Scientist: The target is a RimJ/RimL family protein N-acetyltransferase from Jiangella: MRDAGHTTLVTDRLLLRRPQPDDVEIIYDIYRDPRASEYNPSNLLRDRYGAESLYDSWDSHWRTEGFGYWTVLRHESDRPVGFCGLKYMWFHNDQVTNLFYGFDPTWWGRGLAAEAARAAVDWAAKHLPGVAVVARIRPDNTASQRVAVRAGLNRAEHLDGLGFDGLEWVYVTP

The starting binder is a nanobody: QVQLVESGGGLVQAEGSLRLSCLVSGDVPNMDVMGWYRQAPGKQREFVARIIGERRTFYADSVRGRFTISKDNSKKTLYLQMGSLQPEDTAVYYCRLELDISYWGQGTQVTVSS

The predicted pose of the binder on its target:
């Protein structure tokens, strides 16, 4: 049984909490916005049902593993600004976690994604020792690459490969 | 099992004051992230105030300067001191504790008469 208190994360500006059903609204708002899917057009949602399916998948990981993607809020508001977190995946014959971050475009450019991602990576280092954190990022997405570096991941060119939307550069924890 | 029980609500005249309490019972790993929310009839539940750790406090614009959130870890109690109350503050007030999931109290009614 996982310790309930260690899965909510607090940073200087952000609260990271487990997603709730009401967060489906924010999932849909972010991923129906083409700006949020510019480098991964396969992520674009066409309807709310797609957002419900994402929430169900994220919640399933939380239920089975005790962690997952967090809903990200600023301390002074209850309106989420994005999502950030970790999910198990198989990658080059190892079990790793995939680092994910997706923020409302209106909040970009303020360092929030990097702050959240750093908290997630620090959490993984403490609670998932021996499990690497991996980010897979399109080469043209320089903002996302900077977030990965600020979160403590290093470029791992030898792990690059094709994803659903094209070539992906790989960043991994040391 | 974690339970949150609010108290201190009631009827008060405009410009009056109330102090809400929220007792946390059960075995909790921490009380680091707690807050108050409210829901007026026919409206969605809205954020009022949050306390993080010992002293970092945050408020909705509508209550800033009038309400003060605080807590006493030794008594396992969260507080909301409400001053300069207005009829628009009439609502059921809920306590919230953030752990691996969000825990909510059942609420306490605050009614501000003009």
């Amino acid at each position: 049984m996982r310790d309930a208190g260690h899965t909510t994360l607090v940073t200087d500006r952000l609260l990271l909490r487990r997603p709730q059903p009401d967060d489906v609204e924010i999932i849909y708002d972010i991923y129906r916005d083409p700006r949020a899917s510019e480098y991964n057009p396969s992520n674009l949602l066409r309807d709310r049902y797609g957002a419900e399916s994402l929430y169900d998948s994220w919640d399933s990981h939380w239920r089975t593993e005790g962690f997952g993607y967090w809903t990200v809020l600023r301390h002074e508001s209850d309106r989420p600004v994005g999502f950030c977190g970790l999910k198990y995946m198989w990658f080059h014959n190892d079990q790793v976690t995939n680092l994910f971050y997706g923020f409302d475009p209106t909040w970009w450019g303020r360092g929030l994604a990097a702050e959240a991602a750093r908290a997630a990576v620090d959490w993984a280092a403490k609670h998932l020792p021996g499990v690497a954190v991996v980010a897979r990022i399109r080469p043209d997405n320089t903002a996302s690459q900077r977030v990965a570096v600020r979160a403590g991941l290093n470029r791992a060119e030898h792990l690059d490969g094709l994803g659903f939307d094209g070539l992906e550069w790989v960043y991994v924890t040391p | 099992q974690v339970q949150l029980v609010e108290s201190g609500g009631g009827l008060v005249q405009a410009e009056g004051s109330l102090r809400l309490s929220c007792l946390v019972s059960g075995d909790v790993p921490n009380m680091d992230v707690m807050g108050w929310y409210r829901q007026a009839p026919g409206k969605q539940r809205e954020f009022v105030a949050r306390i993080i750790g010992e002293r970092r406090t945050f408020y909705a614009d509508s209550v800033r300067g009038r309400f003060t959130i605080s807590k006493d870890n030794s008594k396992k109690t969260l507080y909301l001191q409400m001053g300069s109350l207005q009829p628009e503050d009439t609502a059921v007030y809920y306590c919230r504790l953030e752990l691996d999931i969000s825990y909510w109290g059942q609420g306490t009614q605050v009614t501000v008469s003009s």

With each chain numbered sequentially, where do they meet?

Colleague: Structures and outcomes here are computed, with each substitution's effect inferred from a predicted interface and nothing measured. The site spans target strands and loops. Binder Y37, F47, R50 and R96 surround target D78, while binder V33, I52 and F58 cover a patch formed by target V10, L15, H75 and E76.

Scientist: What about I to R at position 52, Y to D at 59 and S to Y at 102 in the binder?

Colleague: In the template, our best design so far, I52 rests against target V10 and H75, Y59 grazes E76, and S102 hydrogen-bonds to Q20. This candidate is predicted to bind much more weakly. No reliable pose emerges; a long, charged side chain may fit poorly beside V10.

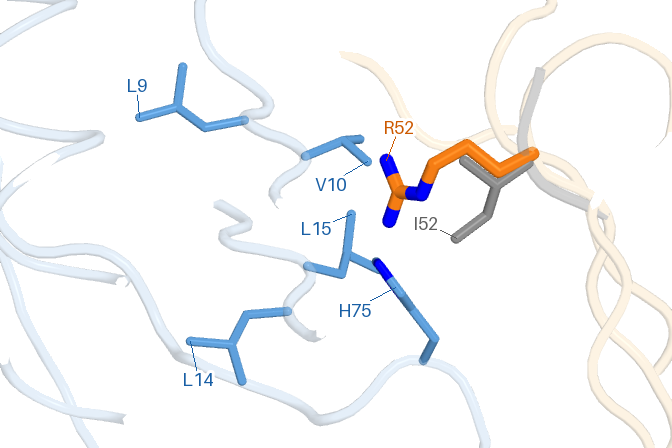
I to R at position 52, overlaid on the template's pose near target V10 and H75, with the old side chain gray, the new orange and the target blue. Each close-up shows one of several predicted models, with close polar atoms joined by dashes; only those that persist from model to model count as bonds in the text.

Scientist: And N to L at position 30, I to F at 52 and D to L at 100?

Colleague: Beyond I52's packing, N30 brushes target G5, and D100 target T7 and R18. The set is predicted to be very harmful. Its placement is uncertain, perhaps because phenylalanine, though nonpolar, is too bulky.

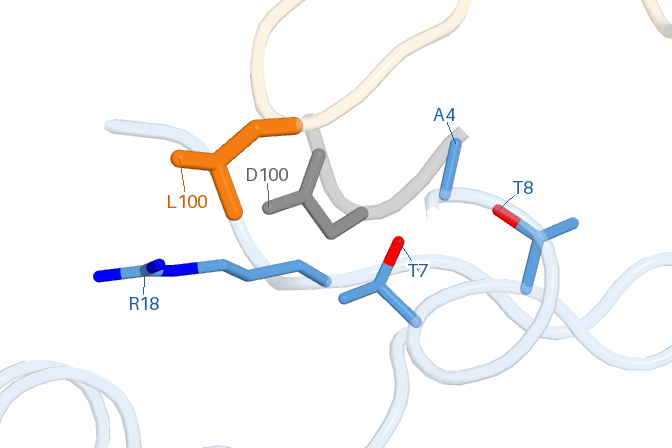
D to L at position 100, near target T7 and R18.

Scientist: Suppose I to H at position 52 comes with R to Y at 56?

Colleague: I52 covers target V10, and R56 hydrogen-bonds to target D12's backbone. Much weaker binding is predicted, with no dependable pose. A ring at 52 or the loss of arginine's hydrogen-bond donors could be responsible.

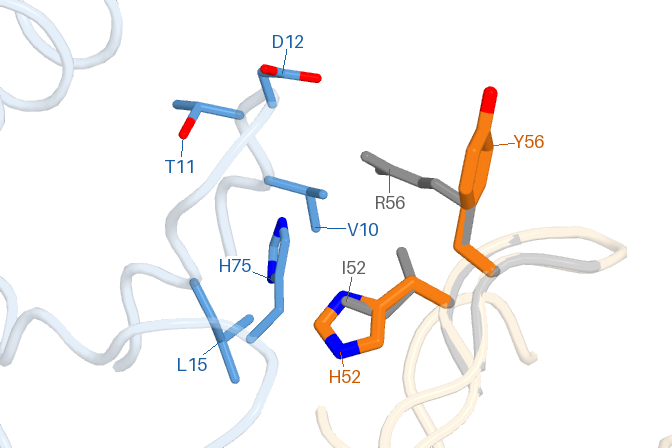
R to Y at position 56 and I to H at 52, overlaid near target V10, D12 and H75.

Scientist: What of I to Y at position 52, E to R at 98 and L to Q at 99?

Colleague: I52 meets target V10 and H75, E98 skims T8 and R17, and L99's backbone bonds to T8. These substitutions are predicted to be strongly harmful, leaving the complex unresolved. Tyrosine may crowd the patch, and arginine may repel target R17.

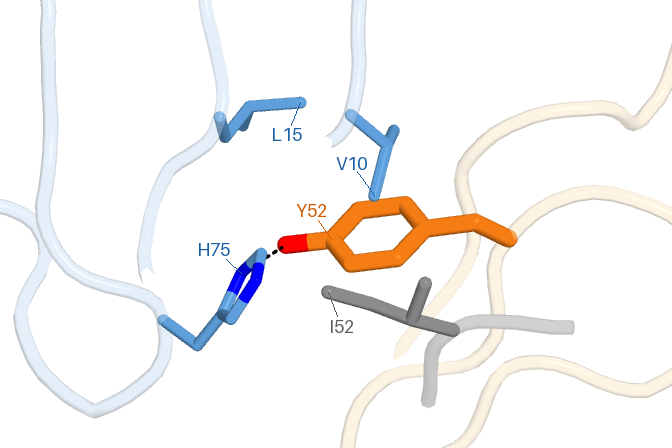
I to Y at position 52, near target V10, L15 and H75.

Scientist: How about R to H at position 50 and L to H at 99?

Colleague: R50 lies against target L15, bonds to the H75 and S77 backbones and forms a salt bridge with D78; L99 holds target T8 through its backbone. The candidate is predicted to bind far more weakly and cannot be placed reliably. Histidine, shorter and mostly neutral, probably cannot sustain R50's network.

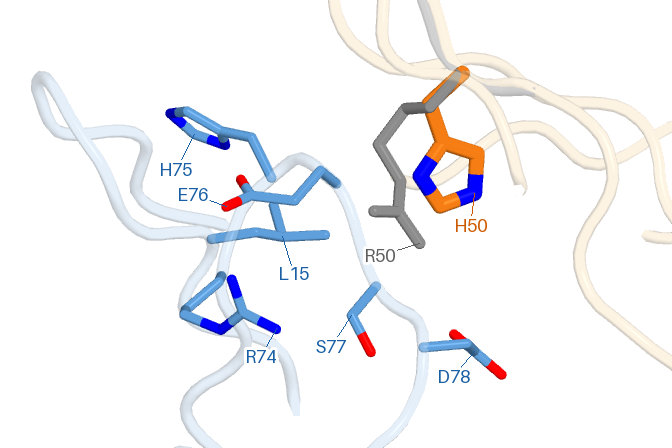
R to H at position 50, overlaid near target H75, S77 and D78.

Scientist: Take F to P at position 58, L to Y at 99 and S to T at 102.

Colleague: F58 lies over target H75 and E76, while L99 and S102 bond to target T8 and Q20. Weaker binding is predicted. The pose is unclear, but proline may remove aromatic packing and strain the backbone.

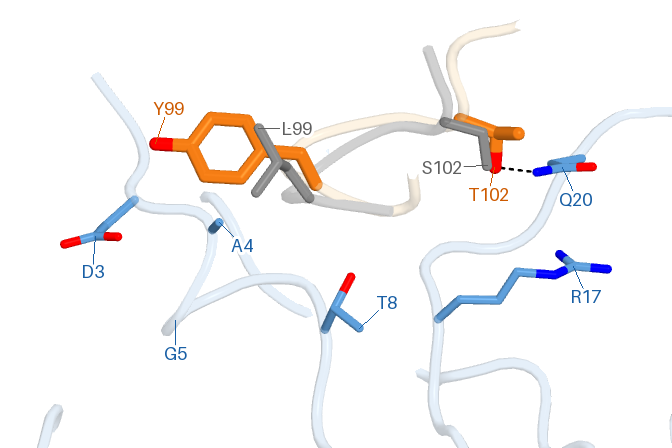
L to Y at position 99 and S to T at 102, near target T8 and Q20.

Scientist: And R to D at position 96 with S to A at 102?

Colleague: Both original residues hydrogen-bond to target Q20, and R96 pairs with target D78 despite the nearby positive R17. The pair is predicted to be very harmful, with no convincing pose. Repulsion from D78 plausibly outweighs any attraction to R17.

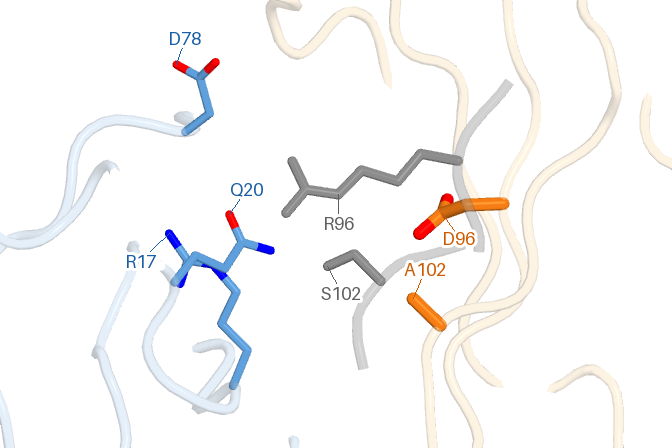
R to D at position 96 and S to A at 102, near target R17, Q20 and D78.

Scientist: What about I to V at position 52, E to I at 98 and D to E at 100?

Colleague: I52 contacts target V10 and H75; E98 only skims T8 and R17, and D100 T7 and R18. This candidate is predicted to bind much more tightly and becomes the template.

V52 keeps just the V10 contact, and I98 lies against target R17. E100 forms salt bridges with target R2 and R18, rests against T7 and R18, and makes a backbone hydrogen bond to T7. Binder R56 gains a bond to target T11's backbone and packing against D12, while binder L99 loses its T8 bond. Glutamate's extra carbon probably brings its charge within reach of the arginines, and isoleucine may suit R17's hydrocarbon stem, but no substitution can be credited alone.

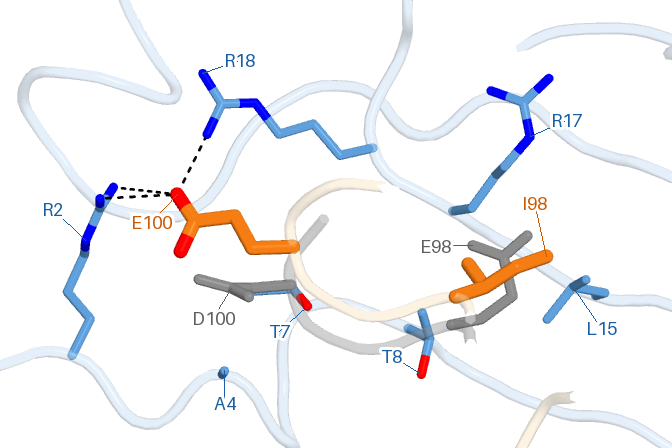
D to E at position 100 and E to I at 98, near target R2, T7, R17 and R18.

Scientist: From there, D to N at position 32 and R to S at 55?

Colleague: Neither original residue touches the target consistently. The pair is predicted to be helpful, and both join the template. N32 merely brushes target V10 and S55 has no steady partner, so the contacts don't explain the gain.

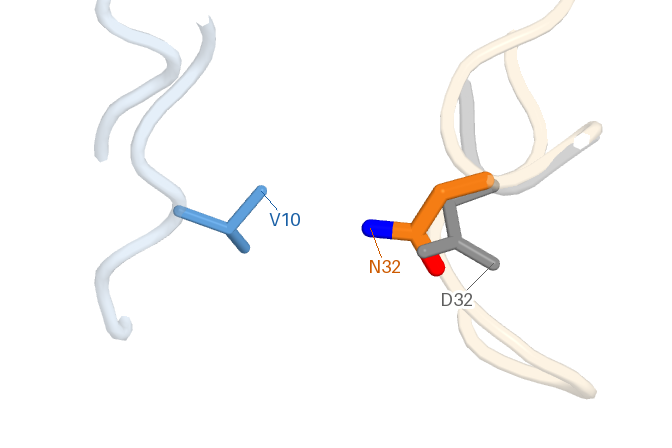
D to N at position 32, near target V10.

Scientist: Consider V to Y at position 33, F to L at 58 and E to D at 100.

Colleague: V33 meets target L15, F58 covers H75 and E76, and E100 holds T7 and R18. Binding is predicted to be much weaker. Y33 adds packing against target V10 and H75 and a bond to H75, L58 keeps its partners, and binder R56, I98 and L99 gain contacts. However, D100 reaches only target A4, binder F47 leaves target E76 and D78, and binder R50 leaves L15. Those losses, including the R18 salt bridge, may outweigh the additions.

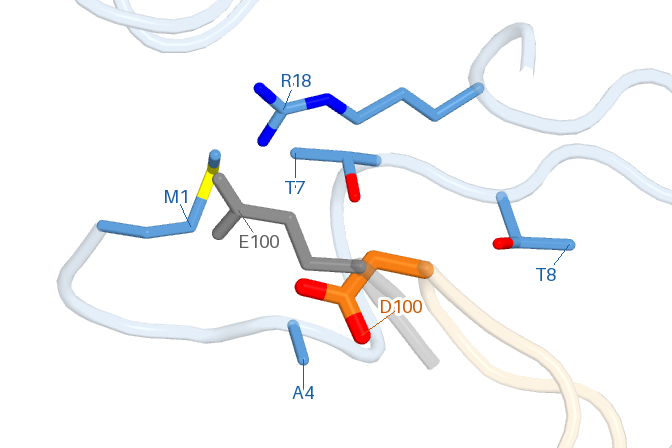
E to D at position 100, near target A4, T7 and R18.

Scientist: And R to N at position 50 with F to L at 58?

Colleague: R50 pairs with target D78 and now bonds to the backbones of R74, H75 and S77, beside binder F58's packing. The combination is predicted to be very harmful and yields no trustworthy pose. Asparagine can donate hydrogen bonds, but its shorter reach and missing charge probably matter.

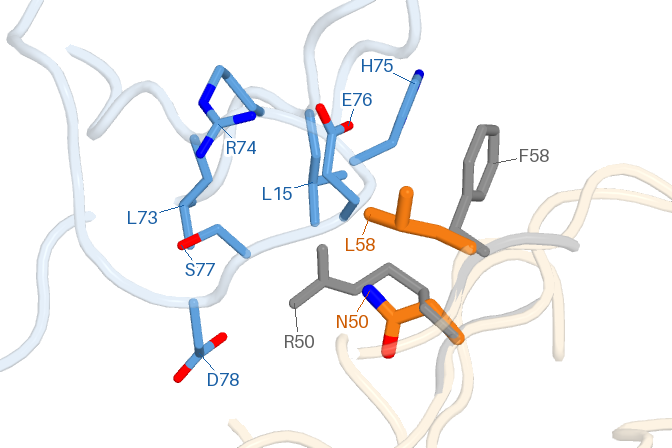
R to N at position 50 and F to L at 58, overlaid near target H75, E76 and D78.

Scientist: What of R to Q at position 50, R to K at 56 and S to P at 102?

Colleague: R50 grips the target's D78 loop, R56 bonds to target H75 and the T11 and D12 backbones, and S102 grazes Q20. The candidate is predicted to bind far more weakly, its placement uncertain. Glutamine and lysine likely cannot reproduce arginine's flat array of donors.

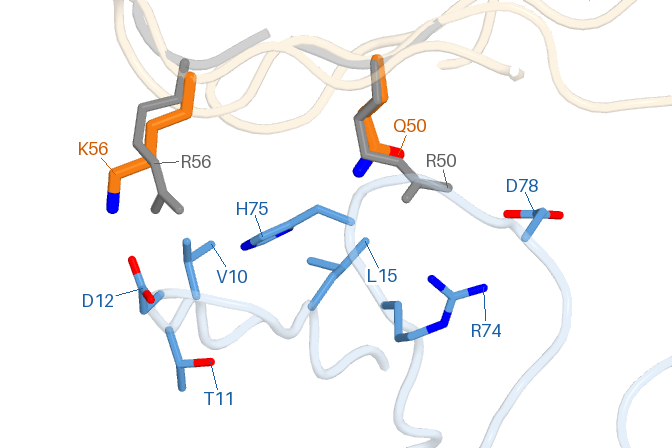
R to Q at position 50 and R to K at 56, overlaid near target D12, H75 and D78.

Scientist: How does F to E at position 58 fare with L to S at 99?

Colleague: F58 covers target H75 and E76; L99 lightly touches target T7 and T8. They are predicted to be strongly harmful together. No clear pose forms, possibly because glutamate replaces a ring with negative charge beside E76.

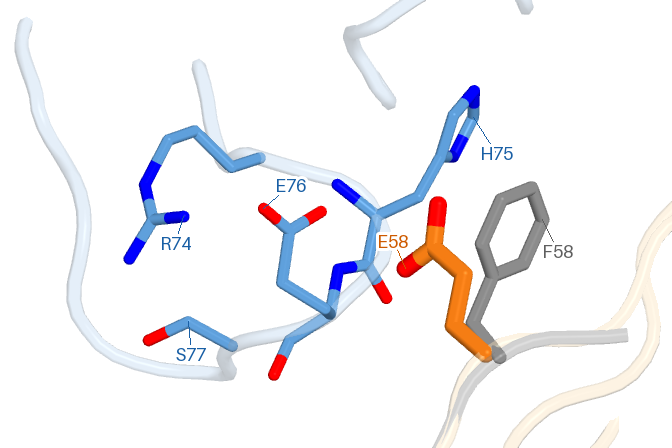
F to E at position 58, overlaid near target H75 and E76.

Scientist: Or F to A at position 58 with I to Y at 98?

Colleague: F58 spans target H75 and E76, and I98 meets target R17. Much weaker binding is predicted. Y98 retains R17, but A58 reaches only E76. Although binder R56 gains packing against H75, it may not compensate for the missing ring.

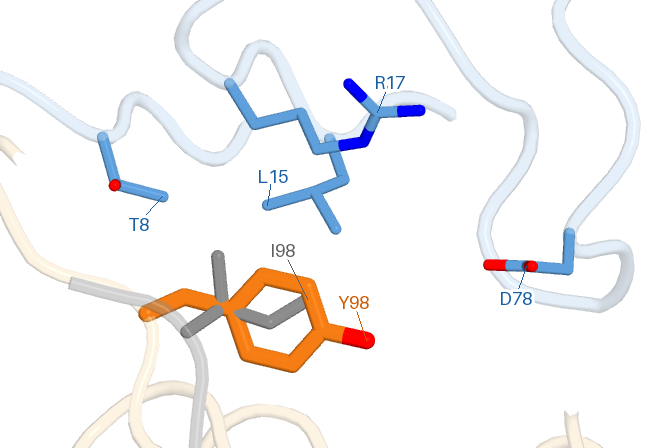
I to Y at position 98, near target L15 and R17.

Scientist: Then R to E at position 50, F to I at 58 and E to W at 100?

Colleague: R50 and E100 pair with target D78 and R18, and F58 covers target H75. This set is predicted to be very harmful, with no settled pose. It presumably loses both salt bridges and puts an acid against D78.

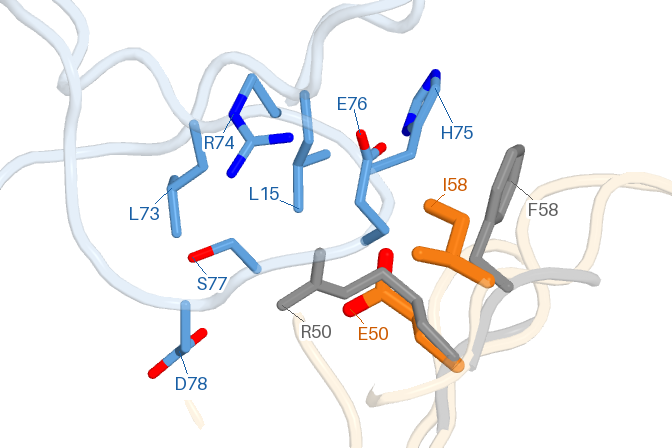
R to E at position 50 and F to I at 58, overlaid near target H75, E76 and D78.

Scientist: What about V to S at position 52, F to L at 58 and R to K at 96?

Colleague: V52 touches target V10, F58 meets H75 and E76, and R96 links Q20 and D78. The candidate is predicted to bind much more weakly. Its contacts are unresolved; serine may weaken nonpolar packing, and lysine may keep the charge without bridging both partners.

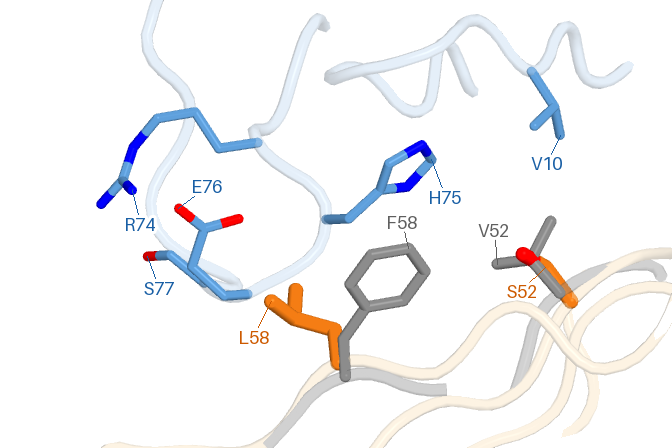
F to L at position 58 and V to S at 52, overlaid near target V10, H75 and E76.

Scientist: And P to Y at position 29 with N to A at 32?

Colleague: P29 sits against target A4, and N32 brushes target V10. The pair is predicted to be harmful. Y29 only grazes target R2 and T7, and A32 has no steady contact, so the lost A4 packing may matter.

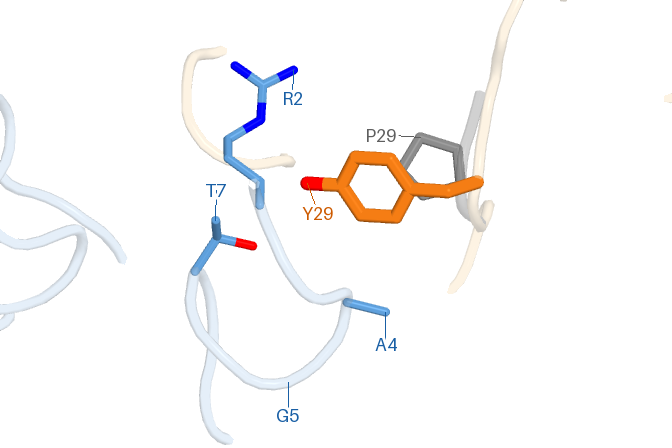
P to Y at position 29, near target R2, A4 and T7.

Scientist: Suppose P to F at position 29 accompanies R to S at 96?

Colleague: P29 meets target A4, while R96 bonds to target Q20 and D78. Far weaker binding is predicted, without a reliable pose. Short, neutral serine probably cannot replace that bridge, though position 29 may contribute.

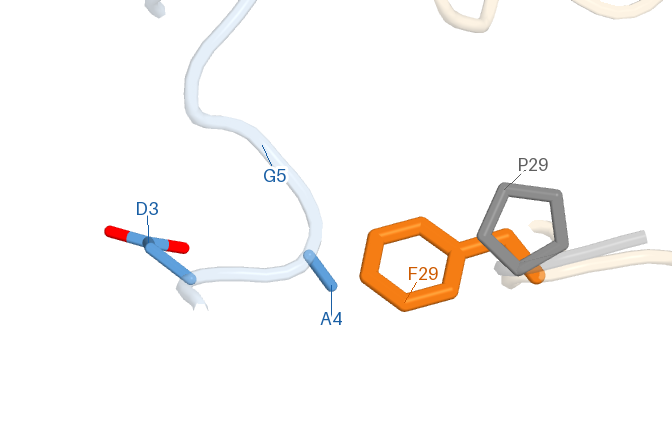
P to F at position 29, near target D3, A4 and G5.

Scientist: Which design comes out best?

Colleague: The template carrying N32, V52, S55, I98 and E100 is predicted to bind much more tightly than the start, with moderate confidence in its interface: QVQLVESGGGLVQAEGSLRLSCLVSGDVPNMNVMGWYRQAPGKQREFVARIVGESRTFYADSVRGRFTISKDNSKKTLYLQMGSLQPEDTAVYYCRLILEISYWGQGTQVTVSS

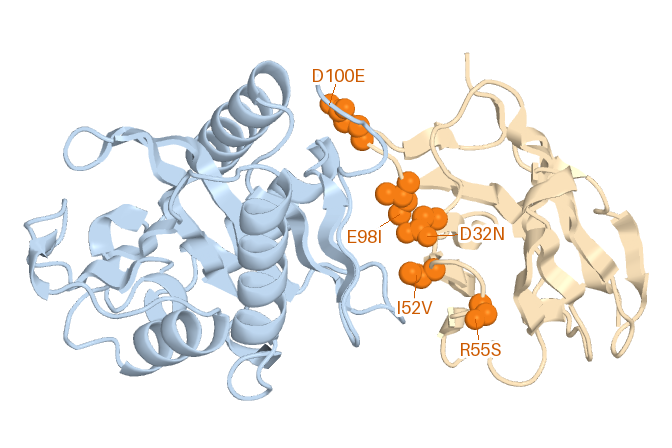
The final complex, with the target pale blue, the binder pale orange and side chains differing from the start as orange spheres.

Scientist: So what does this target want from a binder?

Colleague: The predictions favor binder arginines at 50 and 96 around target D78, supported by binder Y37 and F47, and another arginine at 56 for the target's T11 and D12 backbones. They favor compact nonpolar residues at 29, 33 and 52 against target A4, L15 and V10, and phenylalanine at 58 over target H75 and E76. In CDR3, isoleucine at 98 appears to suit target R17, and glutamate at 100 reaches target R18.

Because substitutions come in groups, these preferences are inferences. The predictions argue against replacing those arginines or F58, putting bulky or polar residues at 52, shortening E100, or placing acids beside target E76 and D78.